The binder covers a mostly helical patch of large ribosomal subunit protein uL22 from Bacteroidota, where exposed hydrophobic side chains lie among lysines and glutamates.

Target: MGKRKRLMAEEIKNKKSQTYFAKLNKCPMSARKMRPIANLVRGKSIEDALVILKTTPKKGARFLYKLLLHNIDNYKQKSKSGLRIEEAQLYIKTLMVNQGPALKRYRPAARGSAHPIRKESCHIYMELASRVEEMSANINNSEVESFNNTEV

Starting design, an 88-residue minibinder: SGMSEAEFRAEMREIMRRIRNLRRAYLDFLAELDEEDEIDAQIIELLRIFLIAYLKDGLELMEEYPKGDGEDIRAEFRRLRAETEAAL

This is the structural model for those sequences.
Amino acid sequence: MGKRKRLMAEEIKNKKSQTYFAKLNKCPMSARKMRPIANLVRGKSIEDALVILKTTPKKGARFLYKLLLHNIDNYKQKSKSGLRIEEAQLYIKTLMVNQGPALKRYRPAARGSAHPIRKESCHIYMELASRVEEMSANINNSEVESFNNTEV
Amino acid sequence: SGMSEAEFRAEMREIMRRIRNLRRAYLDFLAELDEEDEIDAQIIELLRIFLIAYLKDGLELMEEYPKGDGEDIRAEFRRLRAETEAAL
Repeated sequence: MGKRKRLMAEEIKNKKSQTYFAKLNKCPMSARKMRPIANLVRGKSIEDALVILKTTPKKGARFLYKLLLHNIDNYKQKSKSGLRIEEAQLYIKTLMVNQGPALKRYRPAARGSAHPIRKESCHIYMELASRVEEMSANINNSEVESFNNTEV
Repeated sequence: SGMSEAEFRAEMREIMRRIRNLRRAYLDFLAELDEEDEIDAQIIELLRIFLIAYLKDGLELMEEYPKGDGEDIRAEFRRLRAETEAAL
């Protein structure tokens, strides 16, 4: 691997180390049923998302608010910004629902036989971001770009 | 500045209105949760923290306005904050 490719790989690794994400693979619910629930909260603040998901009567909302709580805990443990959770202005930046493999299930029948049932699954990826951290990063990037343009 | 006393009071009243609406919504939602459920307990803790922070931020915004005739609105807000924190 050349020097430029190694530096690019290190940059990608550093960006991933600064992202606050959580995954739920093989969630026992179809992607088609999960996506409308995910659409309710994509882009919302975490406090609004918690209220929305907890008041939504649909089964899939349970998986999403549990994943959201796990992701908030990930932020608390990984963040180096020094921001308290209430100061960070966290929001759901990315929420992807992809089709997963079919899961085999067995349901006991009243006559004592078990029948296999194929149940659709989905894979969920959720990424949180801080408005405060993004605002600071955008200011720094704008200053660097302005400086570079002036020197050219 | 270019803002009149009436405009400052109107802005402080709007801050108060938004905070009263948010407070009512949060307290109503929290009342529906089960403190003995592990997941609900985590949500309660988070939303208590956010509501307390929102009340603090609202008061700080009002304190940036001229102190003159708006002090009655700030005093009303401080009472609301104290009542809410006691209820949490």

The starting design, our first reference, makes most of its contacts through helix 2, which runs from the target's Tyr65 and Leu69 across to its Ile46 and Glu86. Binder Phe29 in helix 1 and Leu33 in the following loop add contacts around target Lys54. All structures and outcomes here are computed predictions, and none is measured.

## Mutant 1: Asp40Leu + Phe50Met

In helix 2, binder Asp40 forms a salt bridge with target Lys54, while Phe50 rests against the target's Ile46, Glu47, Ile85 and Glu86. Asp40Leu + Phe50Met gives a worse binder in the prediction. The mutant has no reliable placement on the target, and with a charge and an aromatic ring removed together, I cannot say which matters.

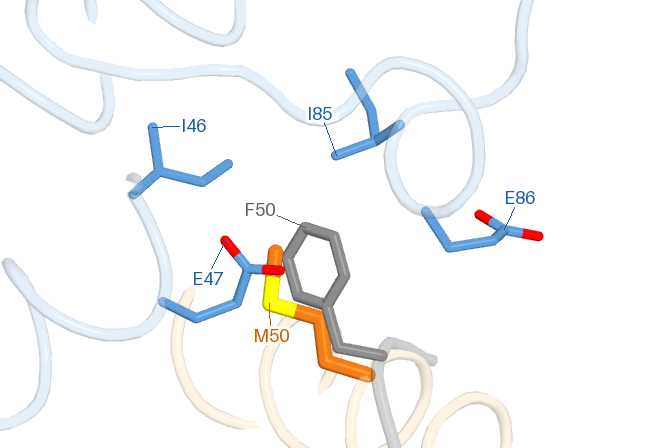
Phe50Met near target Ile46, Glu47, Ile85 and Glu86, with the old side chain gray, the new one orange and target residues blue. The close-ups each come from a single predicted structure, whose polar contacts are dashed; the text counts only contacts that most of the models share.

## Mutant 2: Asp28Glu

Binder Asp28, in helix 1, has no consistent contact with the target. Put simply, Asp28Glu is predicted to make the binder stick less tightly. Its position on the target becomes uncertain. The edit keeps the charge and adds only a methylene, and the contacts do not explain the result.

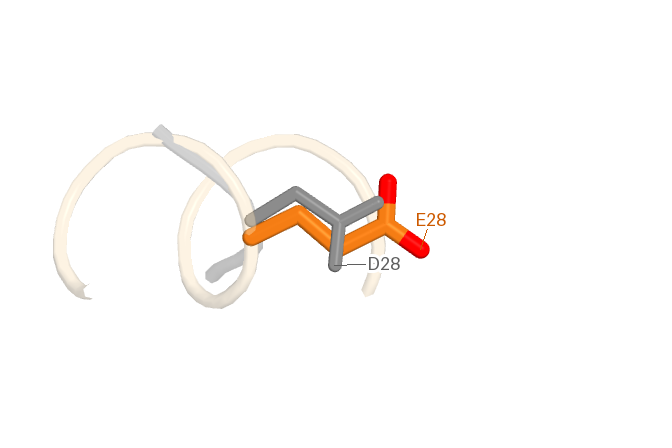
Asp28Glu, with no target residue close enough to be drawn.

## Mutant 3: Ile49Val

Binder Ile49, in helix 2, packs against target Glu86. Compared with the reference, the Ile49Val mutant shows a large loss of predicted affinity. No dependable complex emerges. Valine keeps the branching but is a carbon shorter, so it may fall short of the aliphatic stem of that glutamate.

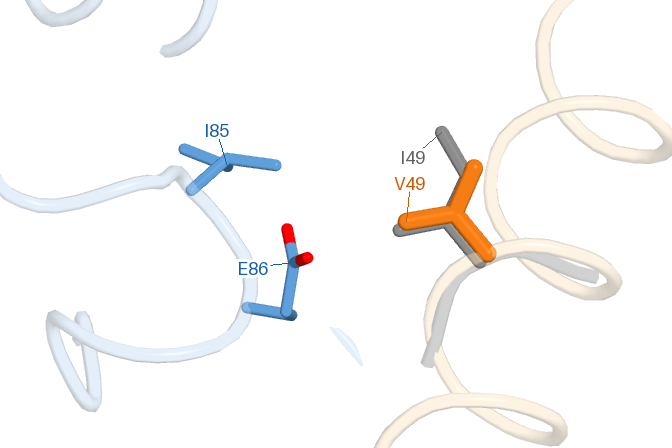
Ile49Val laid onto the reference pose, beside target Ile85 and Glu86.

## Mutant 4: Ile49Val + Ala53Arg

Binder Ile49 and Ala53 sit a helical turn apart, both touching target Glu86. Carrying Ile49Val + Ala53Arg, the binder is expected to bind far worse than the reference. Again the docking is uncertain. Arginine could in principle pair with the glutamate, but it brings no evident rescue of Ile49Val, and its own effect remains unknown.

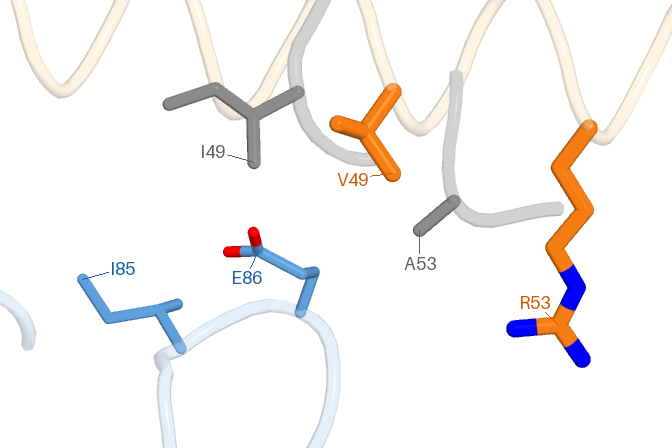
Ile49Val + Ala53Arg near target Ile85 and Glu86.

## Mutant 5: Leu46Ala

Binder Leu46, midway along helix 2, makes a hydrophobic contact with target Ile72. With Leu46Ala in place, modelled binding is much weaker than for the reference. The binder finds no well-defined seat. Cutting leucine back to a methyl group probably leaves a gap over a nonpolar part of the target.

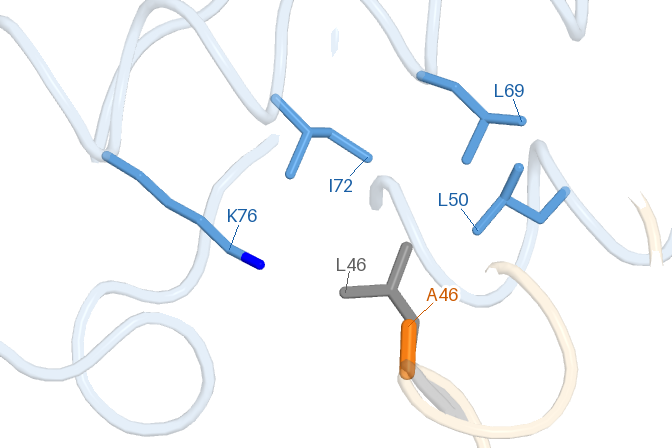
Leu46Ala laid onto the reference pose, with target Leu50, Leu69, Ile72 and Lys76.

## Mutant 6: Ile49Tyr

Here the binder's Ile49, which leans on target Glu86, becomes a large aromatic residue. Ile49Tyr yields a far worse predicted binder, with no trustworthy pose. Since both the smaller valine and the bulkier tyrosine lose heavily, I suspect this position needs something close to isoleucine's size and shape.

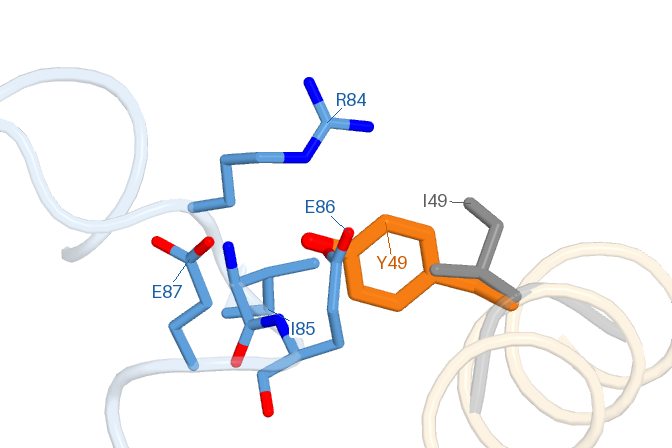
Ile49Tyr laid onto the reference pose, near target Arg84, Ile85, Glu86 and Glu87.

## Mutant 7: Phe50Met

This time binder Phe50, which spans target Ile46, Glu47, Ile85 and Glu86, changes alone. Phe50Met is predicted to make the binder hold on far less tightly. The complex is poorly defined. Methionine is hydrophobic but flexible, and presumably cannot replace a broad, rigid ring. The milder loss in mutant 1 hints that Asp40Leu offsets some damage, though both structures are too uncertain to show how.

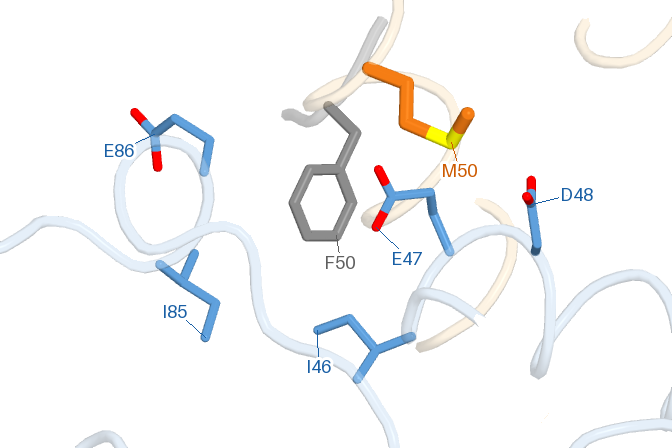
Phe50Met laid onto the reference pose, with target Ile46, Glu47, Asp48, Ile85 and Glu86.

## Mutant 8: Asp40Ile

Binder Asp40, the salt-bridge partner of target Lys54, becomes a branched hydrophobic residue. Relative to the reference, the Asp40Ile mutant shows a large gain in predicted affinity. Ile40 packs against target Tyr65, and helix 1 engages further: binder Leu22 meets target Glu47, Asp28 meets Lys54, and Phe29 reaches Tyr65. An exposed salt bridge often earns little after the cost of shedding water, so covering the tyrosine is plausibly the better use of this position. Asp40Ile is carried forward in the new reference.

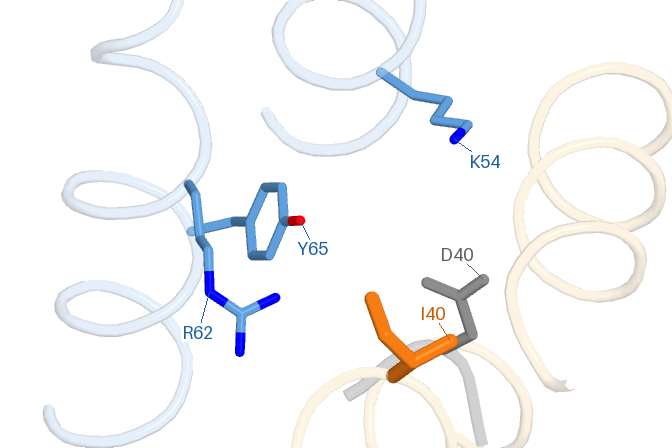
Asp40Ile with target Lys54, Arg62 and Tyr65.

## Mutant 9: Ala25Tyr + Tyr54Lys

In this reference, binder Ala25 in helix 1 touches target Val51, and binder Tyr54 in helix 2 packs against target Glu47 and hydrogen bonds to it. Carrying Ala25Tyr + Tyr54Lys, the binder is predicted to bind far worse. It has no convincing placement. Tyrosine may be too large for alanine's space, or lysine may be a poor substitute for the ring and hydroxyl despite its complementary charge.

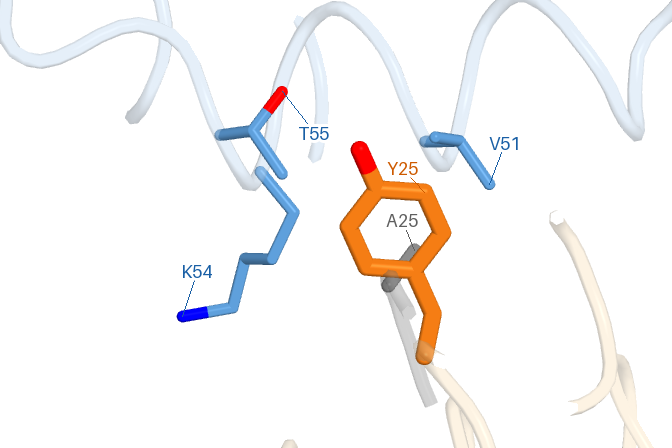
Ala25Tyr near target Val51, Lys54 and Thr55.

## Mutant 10: Ile40Phe + Phe50Val

Binder Ile40 lies against target Tyr65, and Phe50 now covers the target's Ile46, Glu47 and Glu86. With Ile40Phe + Phe50Val in place, computed binding is much weaker than for the reference. No reliable pose remains. Losing the ring at position 50 is a plausible cause, given mutant 7, but phenylalanine could also crowd position 40.

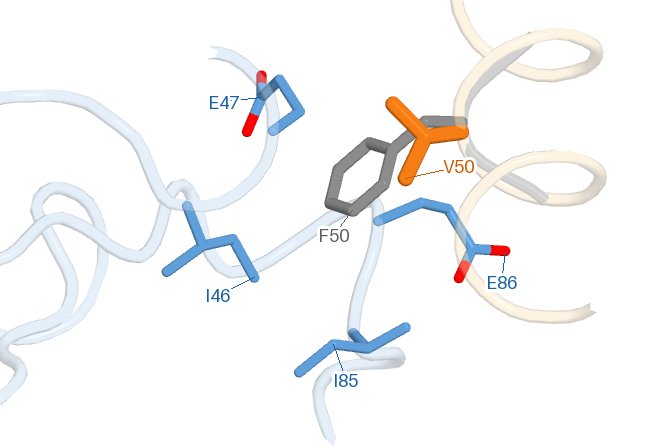
Phe50Val laid onto the reference pose, with target Ile46, Glu47, Ile85 and Glu86.

## Mutant 11: Leu22Ala

Binder Leu22, in helix 1, packs against target Glu47 and Val51. Leu22Ala makes a far worse binder by prediction. Alanine only grazes Glu47, the salt bridge from binder Arg18 to target Asp48 disappears, and binder Leu46 leaves target Leu50. New contacts from binder Phe29 to target Leu50 and from Glu32 to target Lys54 do not compensate. Leucine's bulk probably holds this end of the helix in register.

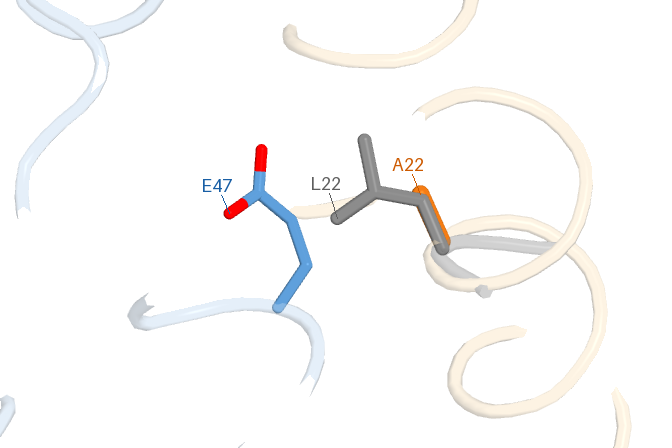
Leu22Ala beside target Glu47, with the old binder laid onto the new pose.

## Mutant 12: Asn21Ser + Phe29Ile

In helix 1, binder Asn21 touches target Val51, and Phe29 spans target Lys54 and Tyr65. Asn21Ser + Phe29Ile is expected to loosen the binder's hold greatly. Serine scarcely reaches Val51, and isoleucine keeps Lys54 but loses Tyr65. Also gone are binder Asp28's contact with target Lys54, Ile43's with target Leu50, and the salt bridge from Asp37 to target Arg62. Both replacements are smaller, and either could loosen the packing.

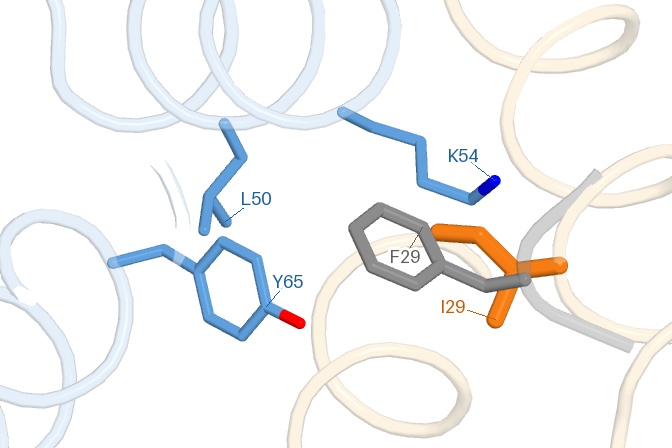
Phe29Ile with target Leu50, Lys54 and Tyr65.

## Mutant 13: Phe50Asp

Binder Phe50 lies over target Ile46 and the side chains of Glu47 and Glu86. Against the reference, the Phe50Asp mutant shows a steep loss of predicted affinity, and its docking is unresolved. Aspartate removes the ring and brings a negative charge toward those glutamates, so lost packing and repulsion probably act together.

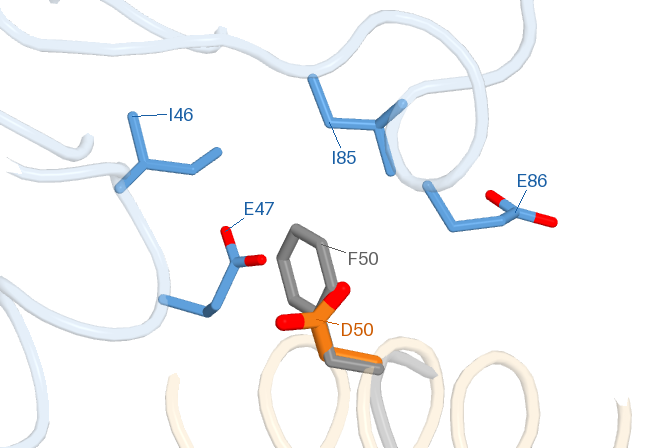
Phe50Asp laid onto the reference pose, with target Ile46, Glu47, Ile85 and Glu86.

## Mutant 14: Phe29Ile

Binder Phe29, which contacts target Lys54 and Tyr65, now changes without Asn21Ser. Carrying Phe29Ile, the binder is predicted to bind far worse than the reference. Tyr65 is again out of reach. Binder Ile40 picks up target Lys54, but Arg18 loses target Asp48, Asp28 loses Lys54, and Ile43 loses Leu50. This edit alone suffices for a large loss, likely because the ring's reach to Tyr65 steadies the surrounding contacts.

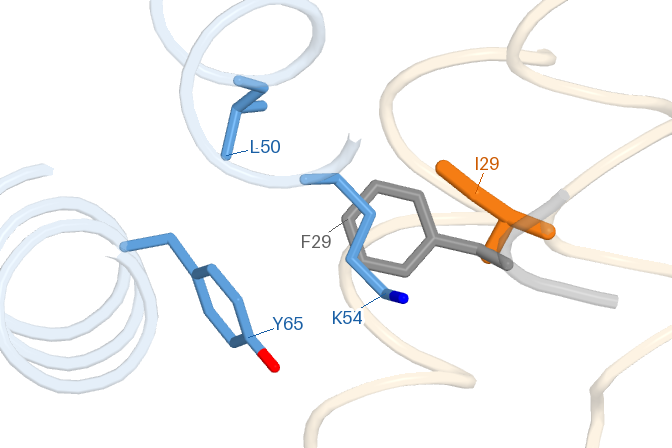
Phe29Ile on its own, with target Leu50, Lys54 and Tyr65.

## Mutant 15: Asp28Glu + Asp37Asn

Binder Asp28 now rests against target Lys54, and Asp37, in the loop between helices 1 and 2, forms a salt bridge with target Arg62. With Asp28Glu + Asp37Asn in place, predicted binding is about the same as for the reference. Glu28 keeps the lysine contact, while Asn37 has no regular partner. The bridge seems dispensable, unless the edits offset each other. Asp28Glu scored as a loss in mutant 2, so its effect may depend on context. Neither edit is kept.

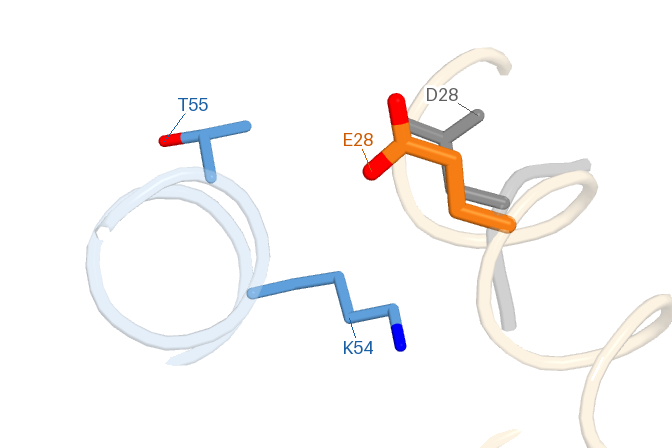
Asp28Glu near target Lys54 and Thr55.

## Mutant 16: Leu47Glu + Phe50Tyr

Binder Leu47, in helix 2, packs against target Leu50, and binder Phe50 against target Ile46, Glu47 and Glu86. Leu47Glu + Phe50Tyr gives a much worse binder in the model. Tyrosine retains the ring's contacts, but the new glutamate hardly touches target Leu50. Binder Arg18 loses its bridge to target Asp48, and Leu22 loses target Glu47. A charge beside a hydrophobic patch could be costly, as could burying tyrosine's hydroxyl, and the two cannot be separated here.

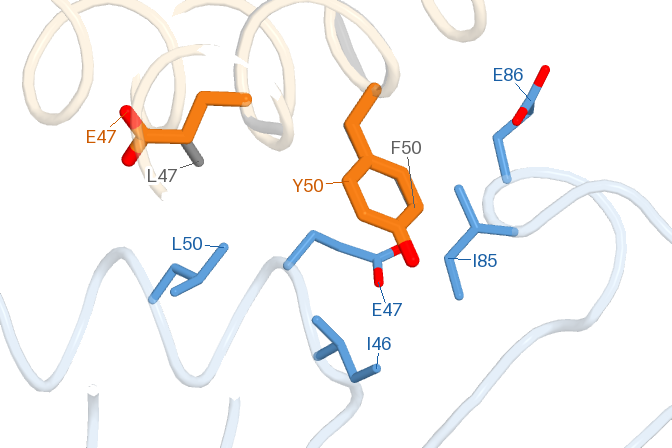
Leu47Glu + Phe50Tyr with target Ile46, Glu47, Leu50, Ile85 and Glu86.

## Mutant 17: Ile39Leu + Leu47Val

Binder Ile39, near the start of helix 2, touches target Tyr65 and Lys66, while binder Leu47 meets target Leu50. Ile39Leu + Leu47Val is predicted to make the binder stick more tightly. Leu39 keeps both contacts and extends to target Arg62 and Leu69. Val47 only brushes target Leu50, and binder Leu46 regains target Ile72. Leucine branches farther from the backbone, which may suit this stretch of target helix, but neither edit is tested alone. Both are carried forward in the new reference.

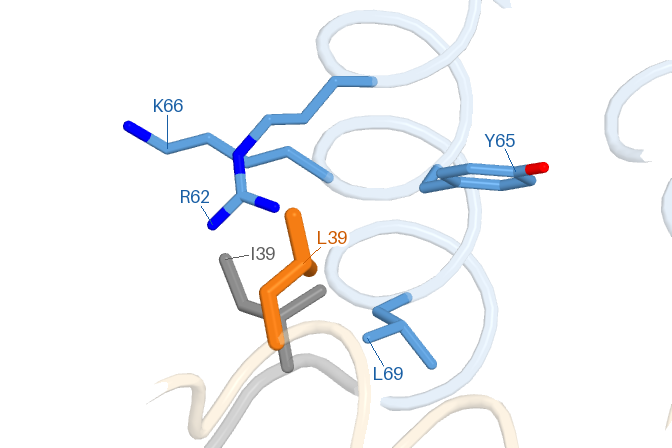
Ile39Leu with target Arg62, Tyr65, Lys66 and Leu69.

## Mutant 18: Leu39Trp + Gln42Val

Binder Leu39 nestles among target Arg62, Tyr65, Lys66 and Leu69, and Gln42, a turn along, also touches Leu69. Compared with the reference, the Leu39Trp + Gln42Val mutant shows a large drop in predicted affinity. Val42 keeps its contact, but Trp39 retains only Lys66 and Leu69. Binder Phe29 gains target Thr55, and Ile40 and Ile43 gain target Lys54, while binder Asn21 and Leu22 leave Val51 and Leu22 also leaves Glu47. The bulky indole may tilt the binder, although Gln42Val could contribute.

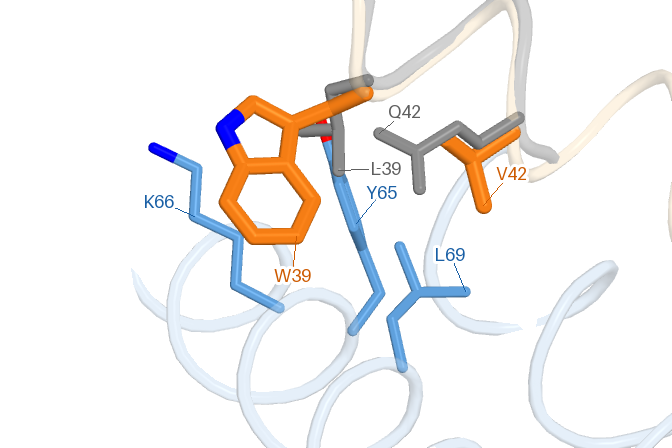
Leu39Trp + Gln42Val near target Tyr65, Lys66 and Leu69, with the old binder laid onto the new pose.

## What this target wants

The best design overall is mutant 17, carrying Ile39Leu + Asp40Ile + Leu47Val. It is predicted to bind far better than the starting design, with a confidently modelled interface.

Final design: SGMSEAEFRAEMREIMRRIRNLRRAYLDFLAELDEEDELIAQIIELVRIFLIAYLKDGLELMEEYPKGDGEDIRAEFRRLRAETEAAL

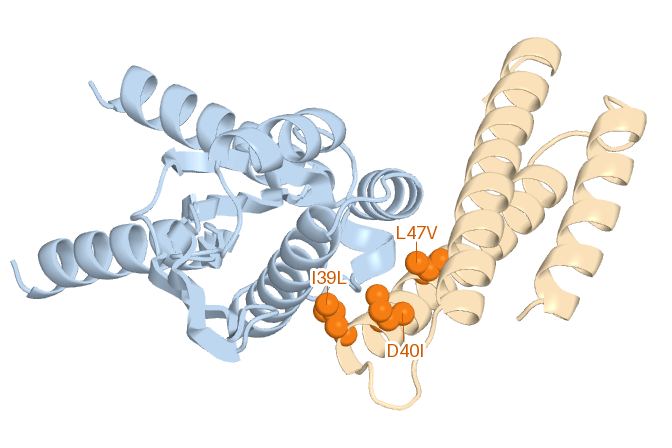
The whole final complex, with the target pale blue, the binder pale orange and the side chains that differ from the start as orange spheres.

The predictions favor closely fitted hydrophobic side chains along the binder's helix 2. Leu39, Ile40 and Ile43 surround target Tyr65, with isoleucine in place of aspartate at position 40 giving the clearest gain. Binder Leu46 covers target Leu50 and Ile72, Ile49 fits against Glu86, and Phe50 spans Ile46, Glu47, Ile85 and Glu86. Binder position 47 accepts the smaller valine, at least alongside Leu39.

In helix 1, they favor a full-sized leucine at position 22, over target Glu47 and Val51, and phenylalanine at 29, reaching target Lys54 and Tyr65. Polar contacts complete the interface: binder Arg18 with target Asp48, Glu32 with Lys54, Tyr54 with Glu47, and the apparently dispensable Asp37 with Arg62. None is shown on its own to be essential.

The predictions argue against trimming binder positions 22, 46 or 49, putting tyrosine at 49, or giving up the rings at 29 and 50. Large aromatics at 25, 39 or 40 and glutamate at 47 also appear in poorly predicted binders, but only in paired edits, so those cautions are less firm.